Side-chain swaps in an antibody Fv against a DUF1653 domain-containing protein

Target, a DUF1653 domain-containing protein: MDDARIKAQKDAQGWASVMAGNVYRHFKGGLYVVQGVAVHSETAELLVIYTSKDDPRKMWARPLEMFVSSVDKKKYPRAKQKKRFEKVKAVRNE

Starting Fv, with the heavy and light chains each numbered sequentially: VH: QVQLLESGGGLVQPGGSLRLSCAASGFTDSILLMSWVRQAPGKGLEWVSGILEVSDSEYYADSVKGRFTISRDNSKNTLYLQMNSLRAEDTAVYYCARLGYHFKKFDYTEYWGQGTLVTVSS VL: QSVLTQPPSASGTPGQRVTISCSGSSSDVEHYDISWYQQLPGTAPKLLIYKDDDRSSGVPDRFSGSKSGTSASLAISGLQSEDEADYYCSAWEFSNPYWVFGGGTKLTVL

This is the structural model for those sequences.
């Protein structure tokens, strides 16, 4: 258990270094800012910590694997985005 | 089962252009990074360019910056390298390399294609 | 800028232990993940070691990596004739994915 959490902490730092501060669009239209990547203290699971762009007090956590996964086209056949969250380049400076 | 297949190499004169493609198939893990790495005849490996999946950030070696452009078409699982203003020193086999990540194992996977030859000669 | 230096050649006899060094600036080797690759003639490189000392799947445990200060090493114990190949180190990290390769080492099995 401790070895898994040690590995997870190192990987969380790496993922955060390339995700934190970026704005992502959820496939249902919302905009979110990634604040970091955390390790679930009980399970060692990697969690993306993000906030709503229009209200930073709304803080969310989602498993990293789910955050970077593709949209289920069977459930959402009309979704335009391939990925559940896609990085938005134009709004980074806000 | 997994495959990276490069194409688009060939003979070109100095100052010319080529576009390389790398088609990925059979992968079930999450992609982290795709890169182009080249090897001149009889020489070592040289990283050329890379693109990170989660940020779409593009990175270039100083030797190709301003002349080469990396891009992806996620709908086709294809990586591209647009090479402009080619020089003799760009002659090499160009490999596509894919770094993936297994979230439950906290482990990387890495695959390379077999390469495509680019020859820049007058 | 970042340069990883390897000896151009190394040699050993079957059964022997050989090491191949990879050195660079202190910030390059100390702070980045070091990988090692084997390249047989006419083939693409094969990953042996990543994250300094983790073996890739299917790589025998007679291959090992280590890092100390500004130098990293690949050790091959129980040297075999099929180990004759070119070996490369590389440095990489998430936050700045400039992938740097060493110049390569030709290993000859005598």

Nothing here was measured, and every structure and outcome is a computed prediction.

Trial 1. Heavy S57A changed a CDR-H2 serine that only grazed target Lys87. Predicted affinity stayed about the same, and the starting design remained the incumbent, the best design so far. The alanine made no lasting contact with the target, which suggests that the serine hydroxyl had contributed little.

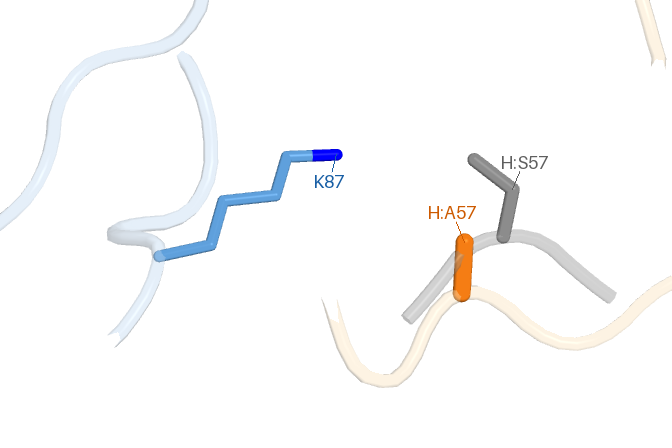
Heavy S57A beside target Lys87, with the old side chain in gray, the new one in orange and target residues in blue. Dashes in these pictures mark polar contacts in a single prediction; the text counts only contacts that most of the models share.

Trial 2. Heavy Y101R replaced a CDR-H3 tyrosine that hydrogen-bonded to target Asp11 and lay against both Asp11 and Trp15. Scored against the incumbent, the variant's predicted binding was judged worse, and the tyrosine stayed. The complex could not be modelled reliably, so the arginine's contacts are unknown. A positive charge near an aspartate looks attractive, but tyrosine offers a hydrogen bond and an aromatic face together, and that combination probably mattered more.

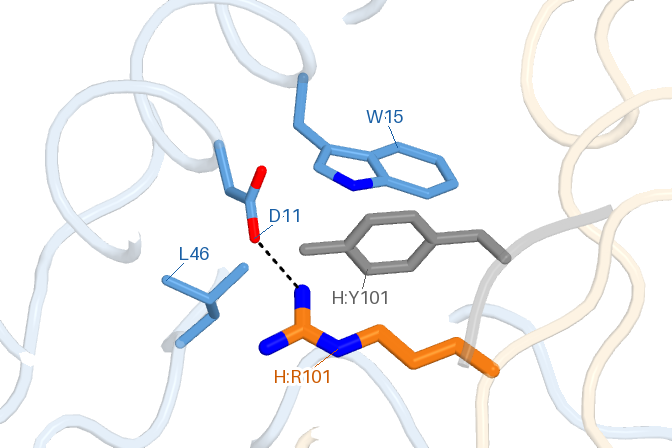
Heavy Y101R with target Asp11, Trp15 and Leu46.

Trial 3. Heavy E53D shortened a CDR-H2 glutamate that formed a salt bridge with Lys83, in a loop of the target. In silico, the swap raised affinity greatly, and the variant became the incumbent. The aspartate kept the salt bridge, while heavy Phe106 in CDR-H3 came to rest against target Lys7. Aspartate carries the same charge with one less methylene, so it may have paid less to be held still or let the Fv sit more snugly. The contacts alone do not explain so large a gain.

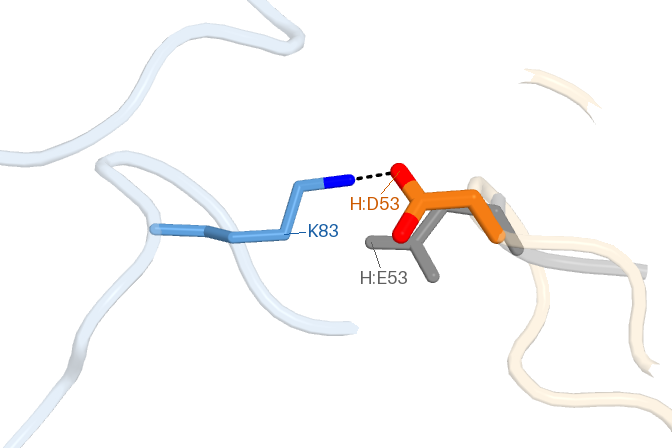
Heavy E53D and target Lys83.

Trial 4. Light F94L exchanged a CDR-L3 phenylalanine that rested on Gly14 and Trp15 in a target helix. The variant's affinity was estimated to be far lower than the incumbent's, and the swap was dropped. Leucine reached the same residues, but heavy Tyr101 lost touch with target Leu46, and heavy Phe106 with target Lys7. Glycine leaves a flat patch on a helix, which a ring can cover better than a branched side chain. That poorer fit may also have disturbed the seating of CDR-H3.

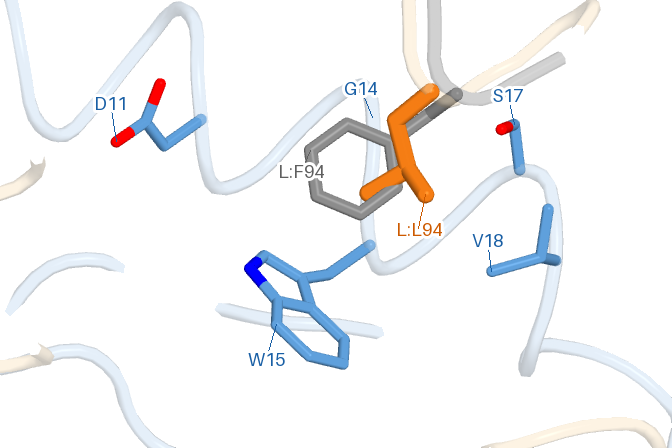
Light F94L with target Asp11, Gly14, Trp15, Ser17 and Val18.

Trial 5. Heavy S55T added a methyl group to a CDR-H2 serine that brushed target Val18 and Lys87. The mutant was expected to bind more avidly than the incumbent and took its place. Threonine sat firmly against both residues. Its methyl group probably filled a small gap beside the valine and the hydrocarbon stem of the lysine, adding nonpolar contact without giving up the hydroxyl.

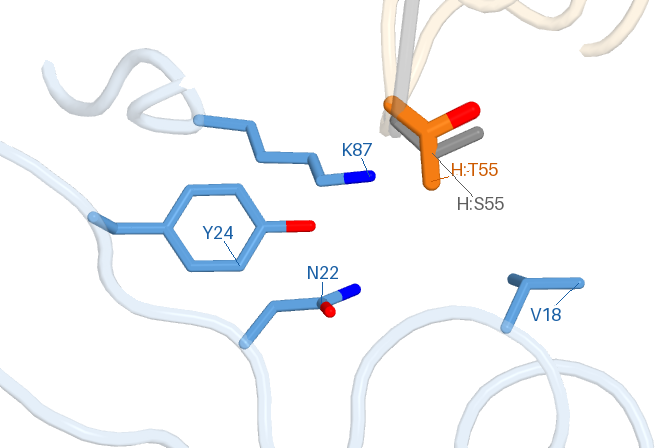
Heavy S55T with target Val18, Asn22, Tyr24 and Lys87.

Trial 6. Light D54E + F94L combined swaps in CDR-L2 and CDR-L3. Light Asp54 had no regular partner on the target, whereas light Phe94 now covered target Gly14, Trp15 and Val18. With the pair, the binder was predicted to hold the target less firmly, and neither swap was kept. The glutamate just reached target Lys7, and the leucine touched the same residues as the ring had. Since F94L had fared badly alone, it was the likelier cause. The loss was milder than in trial 4, but the incumbent had also changed, so D54E cannot be credited with softening it.

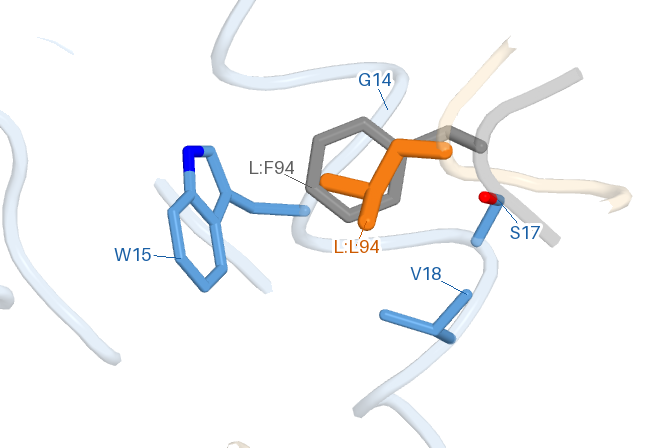
Light F94L with target Gly14, Trp15, Ser17 and Val18.

Trial 7. Heavy D53E + D107K restored the longer acid at the salt bridge with target Lys83 and reversed the charge of a CDR-H3 aspartate that made no consistent target contact. Predicted affinity went down sharply, and the incumbent stood. Heavy Glu53 made both the salt bridge and a backbone hydrogen bond with Lys83, and heavy Asp56 also paired with that lysine. Heavy Lys107 found no partner, and heavy Phe106 came away from target Lys7. The result agreed with the preference for aspartate in trial 3, although D107K may have shared the blame. Added polar contacts did not guarantee a better design.

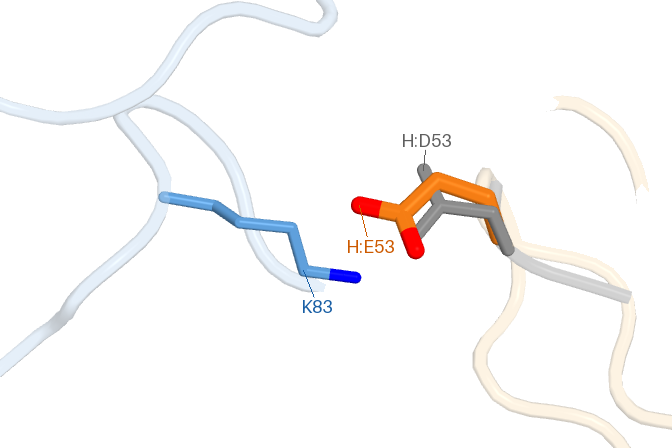
Heavy D53E and target Lys83.

Trial 8. Light H31G + F94L removed a CDR-L1 histidine that stayed largely clear of the target, along with the ring over target Gly14, Trp15 and Val18. The variant's modelled binding was judged much worse than the incumbent's, and both swaps were discarded. The glycine made no stable contact, and leucine again touched the ring's former partners. Glycine may have loosened CDR-L1, but its effect was not isolated. Every variant carrying F94L had now lost ground, suggesting that how a side chain covers this patch matters as much as which residues it reaches.

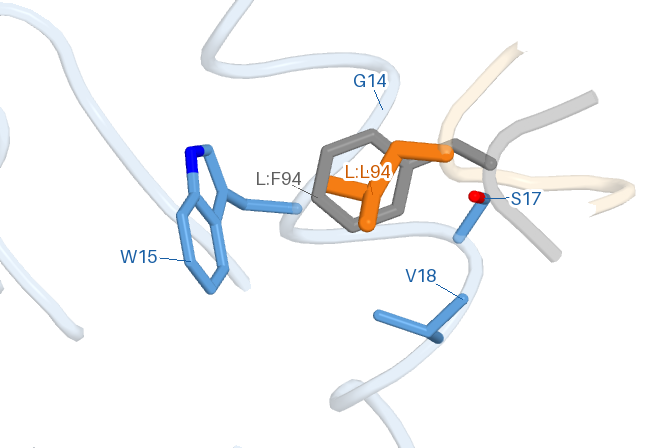
Light F94L beside target Gly14, Trp15, Ser17 and Val18.

Trial 9. Heavy S30Y put a large aromatic residue in place of a CDR-H1 serine that had no settled contact with the target. In silico, the swap raised affinity, and the variant became the incumbent. The tyrosine lay against target Trp15 and Val68, and heavy Val54 gained contact with Val68 as well. The ring apparently spanned a gap that serine was too short to cross, extending the nonpolar cluster around the tryptophan.

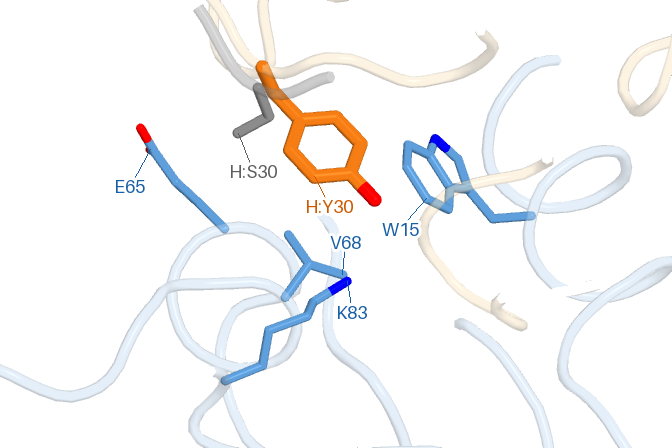
Heavy S30Y with target Trp15, Glu65, Val68 and Lys83.

Trial 10. Heavy Y30R replaced that tyrosine, which rested on target Trp15 and Val68, with a long, positively charged side chain. The variant's affinity was estimated to be much lower than the incumbent's, so the tyrosine was retained. Arginine only skimmed target Glu65 and Ser69. Heavy Val54 lost target Val68, light Phe94 lost target Val18, and heavy Arg72 in the framework came near the like charge of target Lys83. Together with trial 9, this suggested that the position rewarded a ring on the nonpolar patch, and that length alone was no substitute.

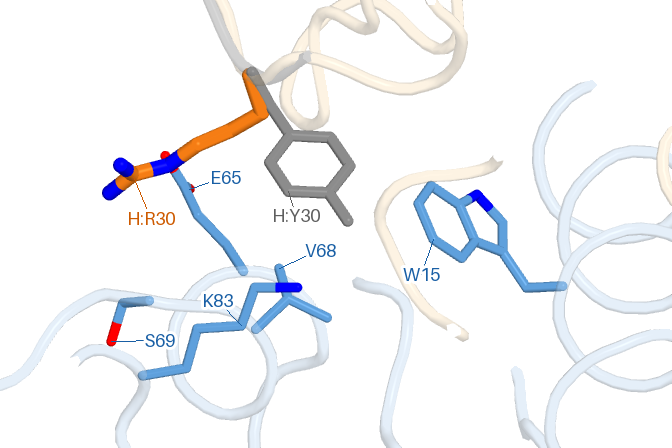
Heavy Y30R with target Trp15, Glu65, Val68, Ser69 and Lys83.

Trial 11. Heavy S57D + K105T changed the CDR-H2 serine that grazed target Lys87 and a CDR-H3 lysine that grazed target Lys7. The mutant was expected to bind more avidly than the incumbent, and both swaps were carried forward. The aspartate formed a salt bridge with Lys87, while the threonine remained in slight contact with Lys7. Heavy Arg72 lay near target Lys83, as it had in trial 10, so that proximity did not rule out a gain. Both swaps made the binder less positive beside a target lysine, and either could have helped. The salt bridge would fit with trial 1, where uncharged alanine changed little, but neither swap was tested alone.

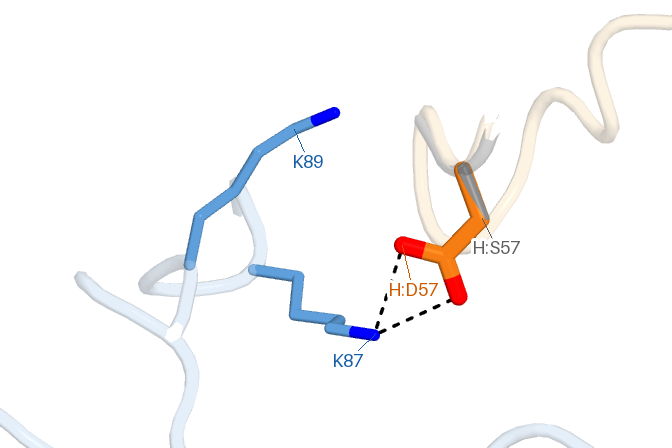
Heavy S57D with target Lys87 and Lys89.

Trial 12. Heavy F103Q put a polar amide in place of a CDR-H3 phenylalanine nestled against target Trp15, Leu64, Glu65 and Val68. With this swap, the binder was predicted to hold the target far less firmly, and the incumbent was unchanged. Glutamine instead lay against target Leu46 and hydrogen-bonded to its backbone. Light Asp54 gained a salt bridge with target Lys7, but heavy Phe106 lost its contact there. Heavy Asp53 lost a backbone hydrogen bond with target Lys83, and heavy Arg72 moved away from that lysine. The new polar bonds probably could not make up for vacating a largely hydrophobic site.

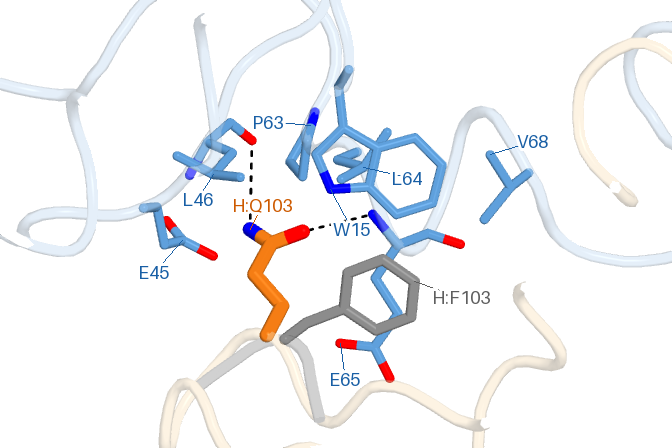
Heavy F103Q with target Trp15, Glu45, Leu46, Pro63, Leu64, Glu65 and Val68.

Trial 13. Light F94P substituted proline for the CDR-L3 ring over target Gly14, Trp15 and Val18. Predicted affinity fell steeply, and the swap was not kept. No dependable model of the complex emerged, so any explanation is tentative. Proline offers far less surface than phenylalanine, and its constrained backbone may also have reshaped the loop.

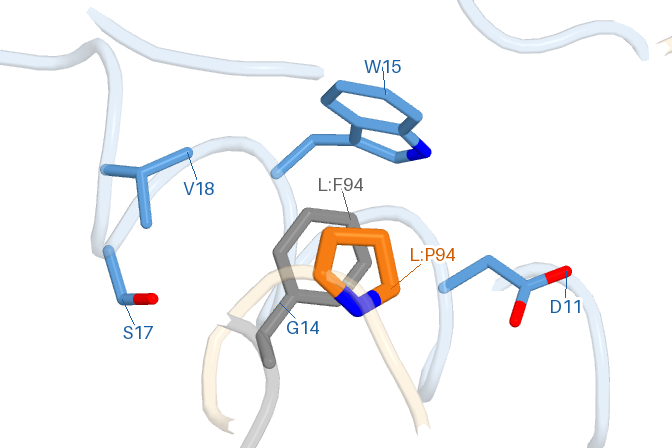
Light F94P with target Asp11, Gly14, Trp15, Ser17 and Val18.

Trial 14. Light F94S placed a small polar residue at the same position, where phenylalanine covered target Gly14, Trp15 and Val18. Its computed binding was judged far worse than the incumbent's, and phenylalanine stayed. The placement of this variant on the target was also uncertain. Serine lacks proline's backbone constraint, so the simplest explanation spanning leucine, proline and serine was the loss of a broad aromatic face.

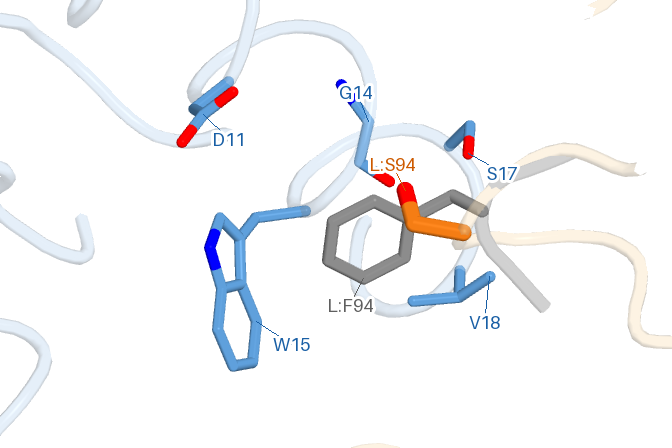
Light F94S laid onto the earlier design's pose, with target Asp11, Gly14, Trp15, Ser17 and Val18.

Trial 15. Heavy Y101K replaced the CDR-H3 tyrosine that hydrogen-bonded to target Asp11 and leaned on Asp11 and Trp15. In silico, the swap lowered affinity, and it was set aside. Lysine did form a salt bridge with Asp11, but it gave up the contact with Trp15. Heavy Tyr108 came to lie against Asp11 and hydrogen-bond to it, heavy Lys104 paired with target Glu65, and heavy Arg72 drew away from target Lys83. Meanwhile heavy Phe106 lost target Lys7 and Ala8. As with arginine in trial 2, a positive charge seemed unable to replace the tyrosine's ring.

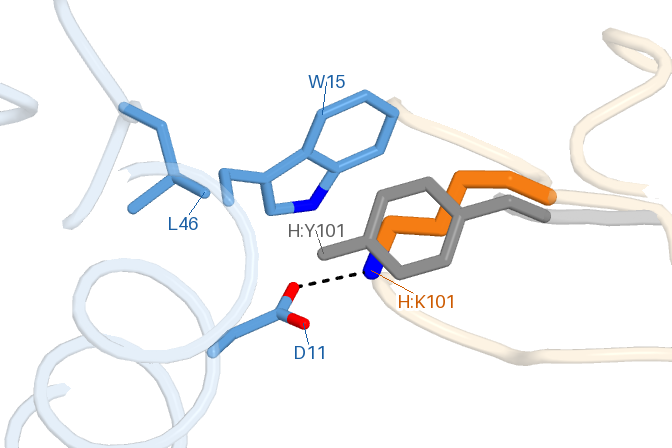
Heavy Y101K with target Asp11, Trp15 and Leu46.

The best design overall was the variant from trial 11, carrying heavy S30Y + E53D + S55T + S57D + K105T with the light chain unchanged. It was predicted to bind far better than the starting Fv, and its interface was modelled with confidence.

Final sequences: VH: QVQLLESGGGLVQPGGSLRLSCAASGFTDYILLMSWVRQAPGKGLEWVSGILDVTDDEYYADSVKGRFTISRDNSKNTLYLQMNSLRAEDTAVYYCARLGYHFKTFDYTEYWGQGTLVTVSS VL: QSVLTQPPSASGTPGQRVTISCSGSSSDVEHYDISWYQQLPGTAPKLLIYKDDDRSSGVPDRFSGSKSGTSASLAISGLQSEDEADYYCSAWEFSNPYWVFGGGTKLTVL

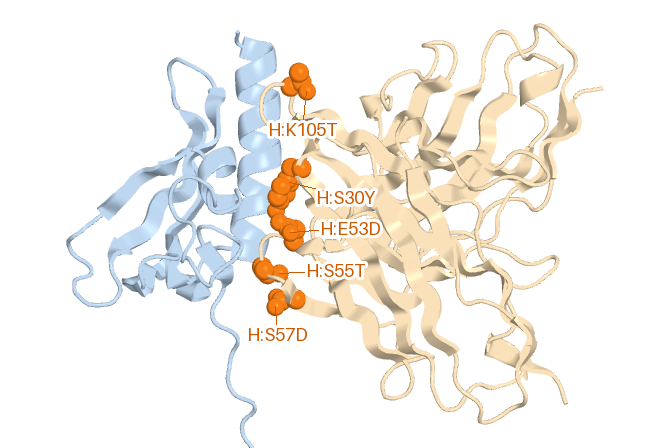
The whole final complex, with the target in pale blue, the binder in pale orange and the side chains that differ from the start as orange spheres.

The predictions favored a binder that surrounded target Trp15 with aromatic rings. Heavy Tyr30 and Phe103 linked it to target Val68, heavy Tyr101 also hydrogen-bonded to target Asp11, and light Phe94 covered target Gly14 and Val18. Heavy Leu32, Leu52 and Val54 added to this nonpolar surface, and heavy Phe106 lay against target Lys7, Ala8, Asp11, Ala44 and Leu46, although none of those binder positions was varied.

Toward the target's lysines, the predictions favored short side chains in CDR-H2: aspartate at heavy 53 for Lys83, threonine at heavy 55 against Val18 and Lys87, and aspartate at heavy 57 for Lys87, the last supported only together with heavy K105T. They disfavored the longer glutamate at heavy 53, positive residues at heavy 30 and 101, glutamine at heavy 103, and leucine, proline or serine at light 94. Above all, they argued against trading a well-seated ring for a salt bridge or hydrogen bond.